Client: Which surface of the target does this minibinder cover?

Consultant: It covers a pocket lined by strands and helices, along with the surrounding rim, on the phenazine biosynthesis protein PhzB2 from Pseudomonas aeruginosa. All structures and binding outcomes here are computed, not measured.

Client: The target sequence is: MLDNAIPQGFEDAVELRRKNRETVVKYMNTKGQDRLRRHELFVEDGCGGLWTTDTGSPIVIRGKDKLAEHAVWSLKCFPDWEWYNIKVFETDDPNHFWVECDGHGKILFPGYPEGYYENHFLHSFELDDGKIKRNREFMNVFQQLRALSIPVPQIKREGIPT

The starting binder, our first baseline, is: MKELKEIVEKITNENAKESLEKALEIIENADKTDYDDLWDMIGELRQKVLEYPEYAPEIIIFIWRLIQLFFMYV

Predicted structure:
């Protein structure tokens, strides 16, 4: 009579995926002063970083304490940053998620007038029992140049919508 | 990086070169850099862009590298 029960491994994976998805959604909905506590969503030795860079090498912030320190300065530089158009994608691995989103906000740097940064993003999340092991941020690096008023090479292609 | 070092080596103005050498040190020791020092370095380089427009493209590469390295992961 109990032998027809759903295998426990299947139910454990379903619950694990649900728990991990909650963390991903919470991360993407974190804004304002709550960003100072975003590091709490990570494991102790977790990391986050920028994978699309000018050099091709990732920039990685390692450890919960380093992520907390980074967030203090990130909030100063991007005081009103928000993710929007958030779409969460599950994978066949309950510990691995992708997110498509947009992001925008003011930028404040020494010697620069107040700027504006916007981009289109992909985020990868690898988790361990509801906590983030690694967040990877992917975006168009040329939008960083535009935000800083740095000239971007233009390649015009006839008929391509803008 | 090797590209940044090559840029510094080719700068002939000593004042601009000294600022880029400081920026390079920060980039090479990113894990140990105080954010206050980083903030001051960005401000210094921005002033150098205004003061030495002939080196602006080179100096801006360092500004972008510093900002990307420390702030563009949001």
């Amino acid at each position: 009579m109990l032998d027809n029960a759903i295998p426990q491994g299947f139910e454990d994976a379903v619950e694990l995926r649900r728990k991990n998805r909650e963390t991903v959604v919470k991360y993407m909905n974190t804004k304002g002063q709550d960003r100072l506590r975003r590091h709490e969503l990570f494991v102790e030795d977790g990391c986050g970083g920028l994978w699309t860079t000018d050099t091709g090498s990732p920039i990685v912030i390692r450890g919960k304490d380093k992520l907390a320190e980074h967030a203090v300065w990130s909030l100063k530089c991007f005081p009103d940053w928000e993710w929007y158009n958030i779409k969460v994608f599950e994978t066949d691995d309950p510990n691995h998620f992708w997110v498509e989103c947009d992001g925008h906000g003011k930028i404040l740097f020494p010697g620069y007038p107040e700027g504006y940064y916007e981009n289109h993003f992909l985020h990868s999340f690898e988790l361990d029992d509801g906590k983030i092991k690694r967040n990877r941020e992917f975006m168009n690096v040329f939008q960083q140049l535009r935000a800083l008023s740095i000239p971007v090479p233009q390649i015009k292609r006839e008929g391509i919508p803008t | 990086m090797k590209e940044l070092k090559e840029i510094v080596e080719k700068i002939t103005n000593e004042n601009a070169k000294e600022s880029l050498e400081k920026a390079l040190e920060i980039i090479e020791n990113a894990d140990k850099t105080d954010y206050d020092d980083l903030w001051d370095m960005i401000g210094e380089l921005r002033q150098k862009v205004l003061e030495y427009p002939e080196y602006a493209p080179e100096i801006i590469i360092f500004i972008w590298r510093l900002i990307q390295l420390f702030f563009m992961y949001v």

In round one, is I60M+Q68N+L69M likely to hurt the interaction?

Consultant: Yes, it likely hurts it badly. In the baseline's fourth helix, I60 and L69 touch target I150 and I59 respectively, while Q68 hydrogen-bonds to target Q144 and the D54 backbone. Shorter asparagine might not reach both, but the variant has no reliable pose, and no single replacement can be blamed.

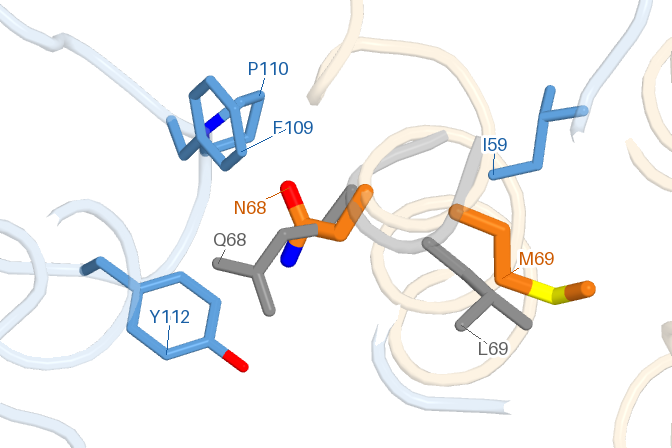
Q68N+L69M with target I59, F109, P110 and Y112, the old binder overlaid on the new pose, with old side chains gray, new ones orange and target residues blue. Throughout, dashed lines are the polar contacts of just the one model drawn; only those that persist from model to model count as bonds in the text.

Client: True or false: D31Y+Q68H+L69F changes binding very little.

Consultant: False; predicted binding deteriorates. Binder H68 keeps both hydrogen bonds but trades target L50 for V141, F69 still meets target I59, and loop position 31 only grazes the target either way. These contacts don't single out a cause.

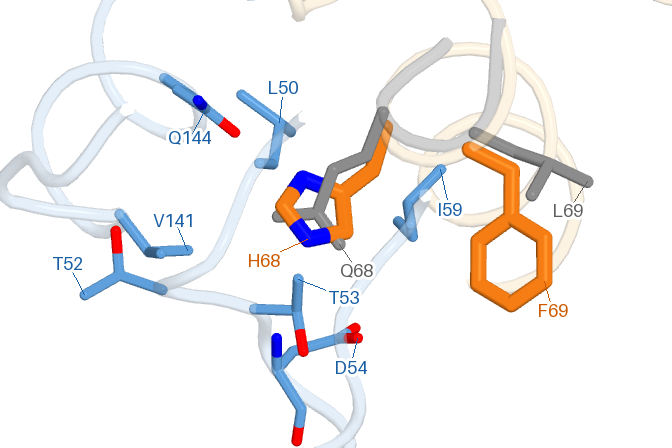
Q68H+L69F with target L50, T53, D54, I59, V141 and Q144.

Client: Does R65H+I67F improve affinity?

Consultant: No, predicted affinity drops sharply, and the binder cannot be placed with confidence. In the baseline's fourth helix, R65 forms a salt bridge with target D54, and I67 nestles against target F109 and L148. Lost charge or added bulk could be responsible.

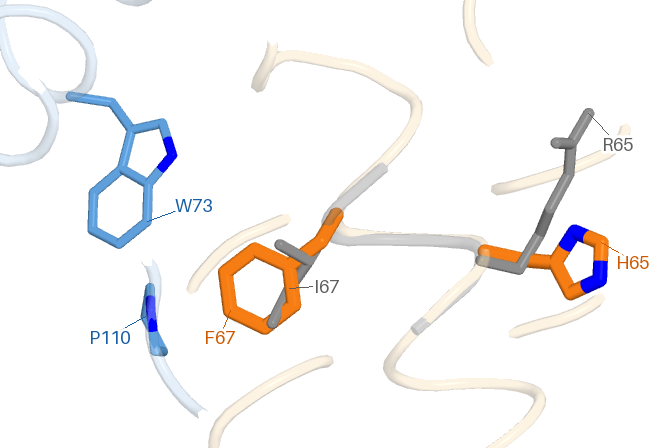
R65H+I67F with target W73 and P110, the old binder overlaid on the new pose.

Client: Suppose Y35V+I67V+M72Y were present. Would this be a poorer binder?

Consultant: Yes, a far poorer one is predicted, with no dependable pose. The valines shrink side chains that cover target H70 and W73, from position 35, and F109 and L148, from 67. In the binder's tail, a rigid ring replaces flexible M72 beside target F78 and Y117. Any of these might spoil the fit.

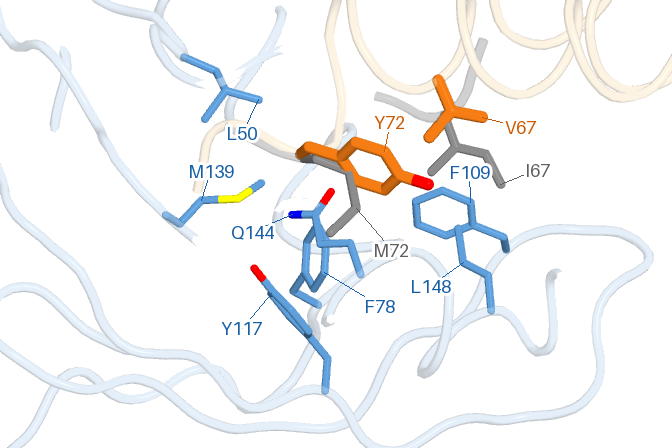
I67V+M72Y with target F78, F109, Y117, Q144 and L148.

Client: Does D36E undermine what the baseline does well?

Consultant: Probably, according to the prediction. This third-helix residue still rests on target W73, but binder W39 loses target F109, and binder D34 nears the like-charged target E69. The longer side chain may nudge the helix.

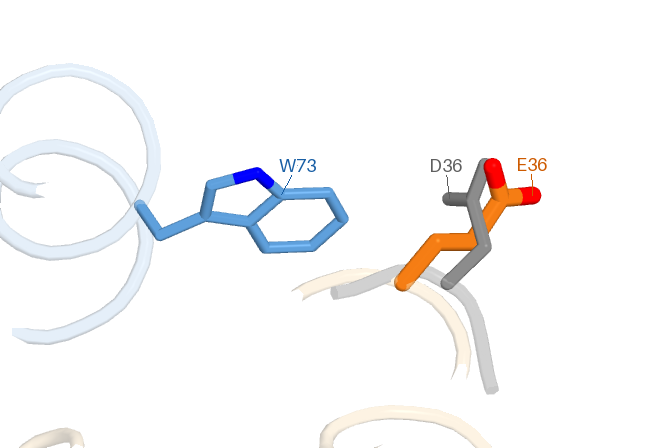
D36E with target W73.

Client: What's the likely effect of D36F?

Consultant: Likely a large loss in binding. Phenylalanine might seem a natural partner for target W73, which aspartate touches, yet no trustworthy pose emerges. The site may lack room for a ring or prefer a polar residue.

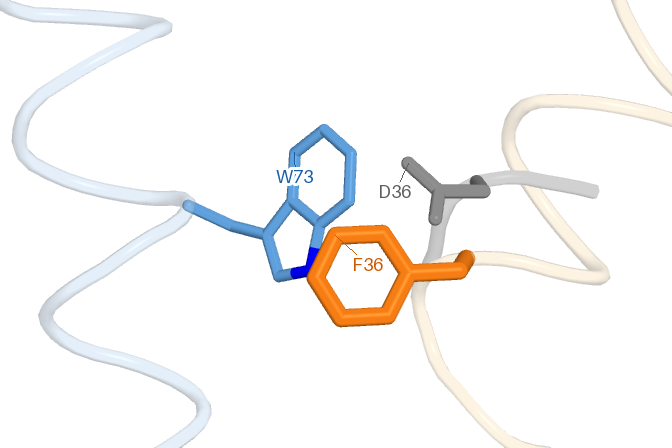
D36F with target W73.

Client: Is W39I likely to hurt the interaction?

Consultant: Yes, it likely does. From the third helix, W39 spans target W73, C77, F109 and P110, whereas isoleucine reaches only W73 and P110. The broad indole apparently bridges two parts of the rim better.

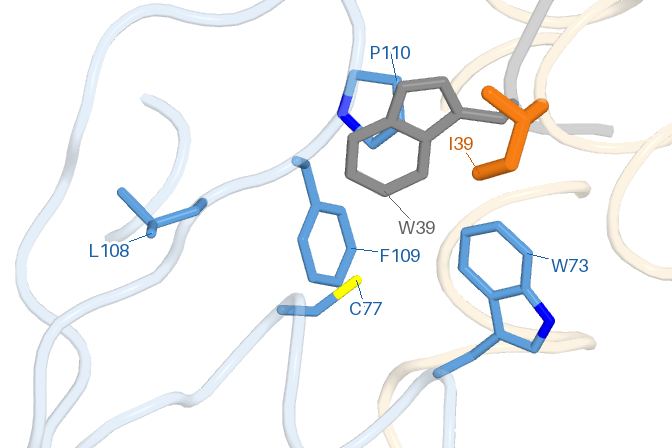
W39I with target W73, C77, F109 and P110.

Client: True or false: W39Y+V74H changes binding very little.

Consultant: True, as modelled, so the baseline stays. Binder Y39 covers much of tryptophan's patch, exchanging target F109 for K76. At the tail's tip, H74 keeps the backbone hydrogen bonds to target R38 and E137 and adds target Y117 to its aromatic neighbors. Both seem tolerated, though opposing effects could cancel.

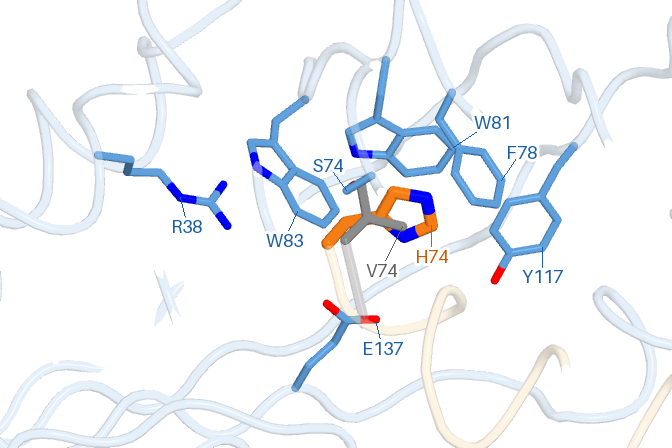
V74H with target R38, F78, W81, W83, Y117 and E137.

Client: Does R65I improve affinity?

Consultant: No, computed affinity drops. Isoleucine only brushes target D54 and cannot replace arginine's salt bridge, which plausibly matters in this baseline.

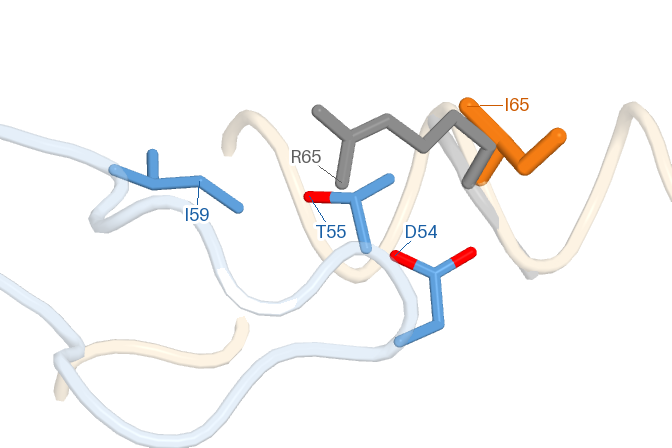
R65I with target D54, T55 and I59.

Client: With Y73K, would this become a poorer binder?

Consultant: Yes, a poorer one is expected. The tail's Y73 lies against target G48, G49 and I61 and hydrogen-bonds to target Y27 and N135. Lysine keeps the N135 bond and gains a salt bridge with target E137, but loses Y27 and G48. A charge pair apparently cannot make up for the ring and its hydroxyl.

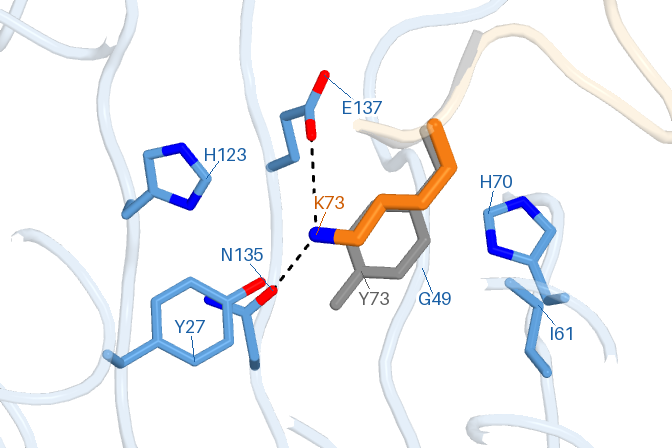
Y73K with target Y27, G49, I61, H70, N135 and E137.

Client: Does W39V undermine the baseline?

Consultant: Yes, it undermines predicted binding. Of tryptophan's partners, valine retains only target W73. As with isoleucine, a small branched side chain seems unable to span this patch.

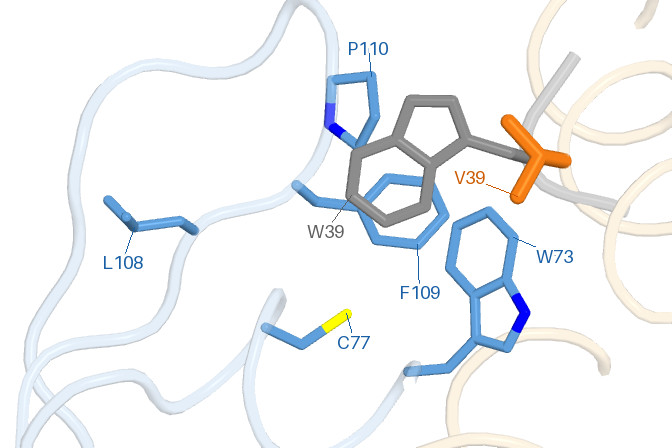
W39V with target W73, C77, F109 and P110.

Client: What's the likely effect of D36E+W64F+V74I?

Consultant: Likely a gain in binding, and this becomes the baseline. On the fourth helix, F64 keeps tryptophan's contacts, including target V141, L145 and I150, and adds Q144 and L148, so the smaller ring may settle better into this largely hydrophobic patch. Binder E36 still touches target W73, while I74 holds target R38, F78 and W81 but here loses W83 and the E137 bond. Since D36E alone is probably unfavorable, the other replacements are likelier contributors, but neither is isolated.

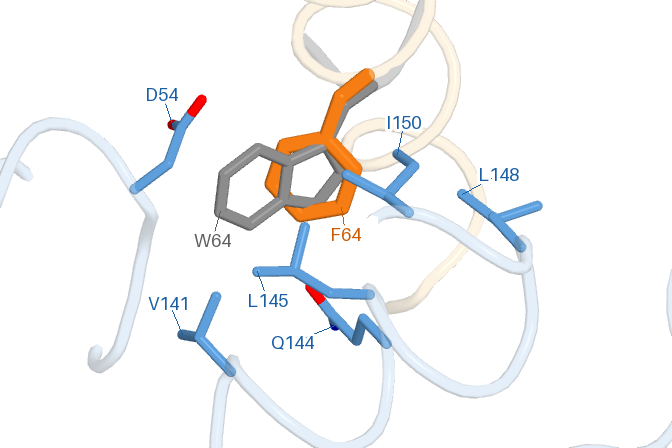
W64F with target D54, V141, Q144, L145, L148 and I150.

Client: Is I60N+L69D likely to hurt the interaction?

Consultant: No, it should actually help, and both are carried forward. These fourth-helix positions turn polar yet still touch target I150 and I59 respectively. Binder F70 regains a backbone hydrogen bond to target H70 that the previous round loses, while R65 gives up its salt bridge. The contacts don't clearly explain the gain.

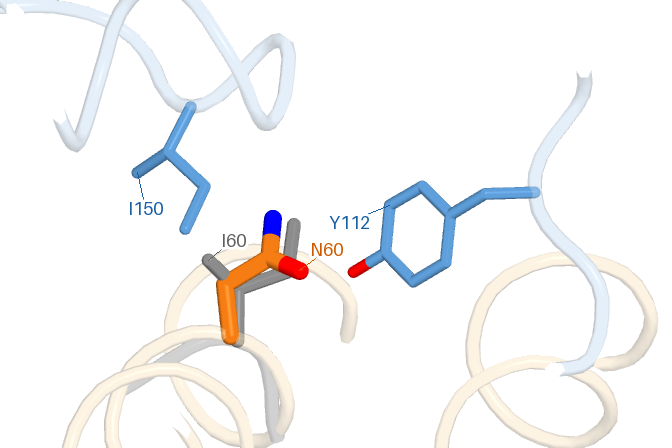
I60N with target Y112 and I150.

Client: True or false: L38V changes binding very little.

Consultant: False, narrowly; predicted binding improves slightly, and V38 joins the baseline. Neither residue at this third-helix position steadily touches the target, and binder D69 slips off target I59. Any benefit is presumably indirect, perhaps through packing within the binder.

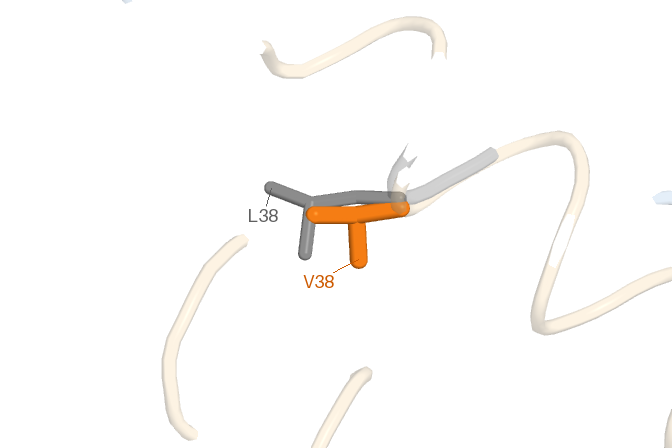
L38V, with no target residue near enough to draw.

Client: Does I74Y improve affinity?

Consultant: No, predicted affinity is steady, so I74 stays. In the current baseline it sits among target F78, W81, W83 and Y117. Tyrosine also reaches target F121 and M139 and hydrogen-bonds to Y117 and Q144. However, binder W39 loses target C77 and F109, which may offset the fuller pocket.

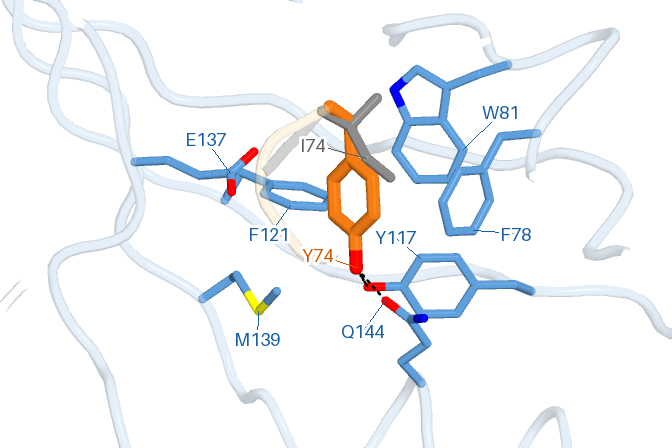
I74Y with target F78, W81, Y117, F121, M139 and Q144.

Client: Suppose E21Q were present. Would the binder be poorer?

Consultant: No, it is predicted to be about as good, and the baseline stands. This second-helix position has no lasting target contact with or without its charge.

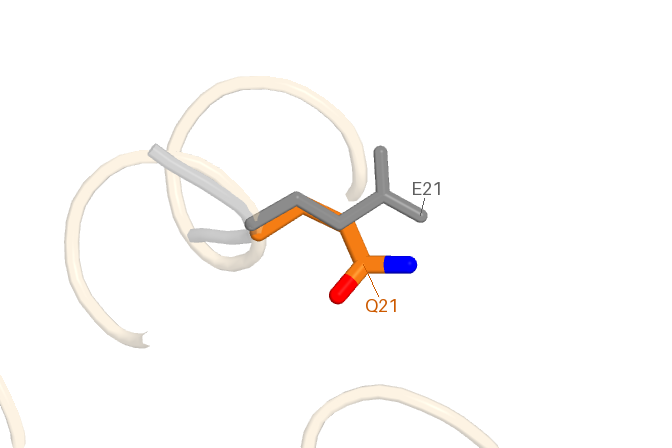
E21Q, with no target residue near enough to draw.

Client: Which design comes out best overall?

Consultant: The one carrying D36E+L38V+I60N+W64F+L69D+V74I, predicted to bind far better than the start, with a confidently modelled interface. Its sequence is: MKELKEIVEKITNENAKESLEKALEIIENADKTDYEDVWDMIGELRQKVLEYPEYAPEINIFIFRLIQDFFMYI

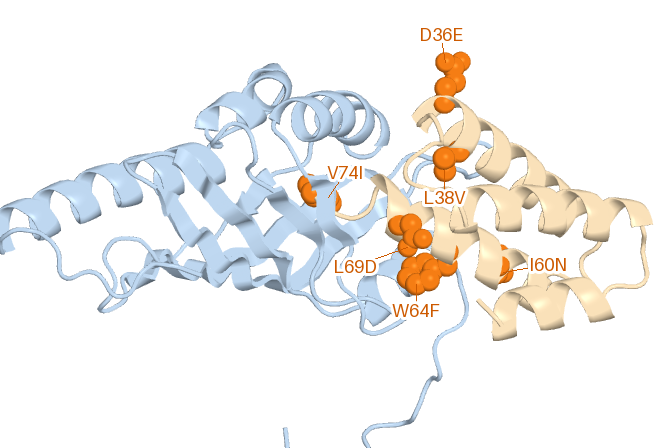
The whole final complex, with the target pale blue, the binder pale orange and side chains that differ from the start as orange spheres.

Client: What does this target want from a binder?

Consultant: The predictions favor a tail that fills the pocket: M72 against target F78 and Y117, Y73 hydrogen-bonded to target Y27 and N135, and residue 74 offering its backbone to target R38 and E137. That last side chain can vary, and extra contacts there need not help.

On the rim, they favor a broad aromatic at binder 39 and, in the best combination, F64 on the patch around target L145. That design also keeps Y35 by target H70, I67 and F71 on target F109, and Q68 bonded to target D54 and Q144. Polar residues suit binder 60 and 69, at least together.

They disfavor small branched residues at binder 39, phenylalanine at 36, lysine at 73 and isoleucine at 65, although the best design does without R65's salt bridge. Replacements at 35, 67, 68 and 72 call for caution, since they appear only in losing combinations.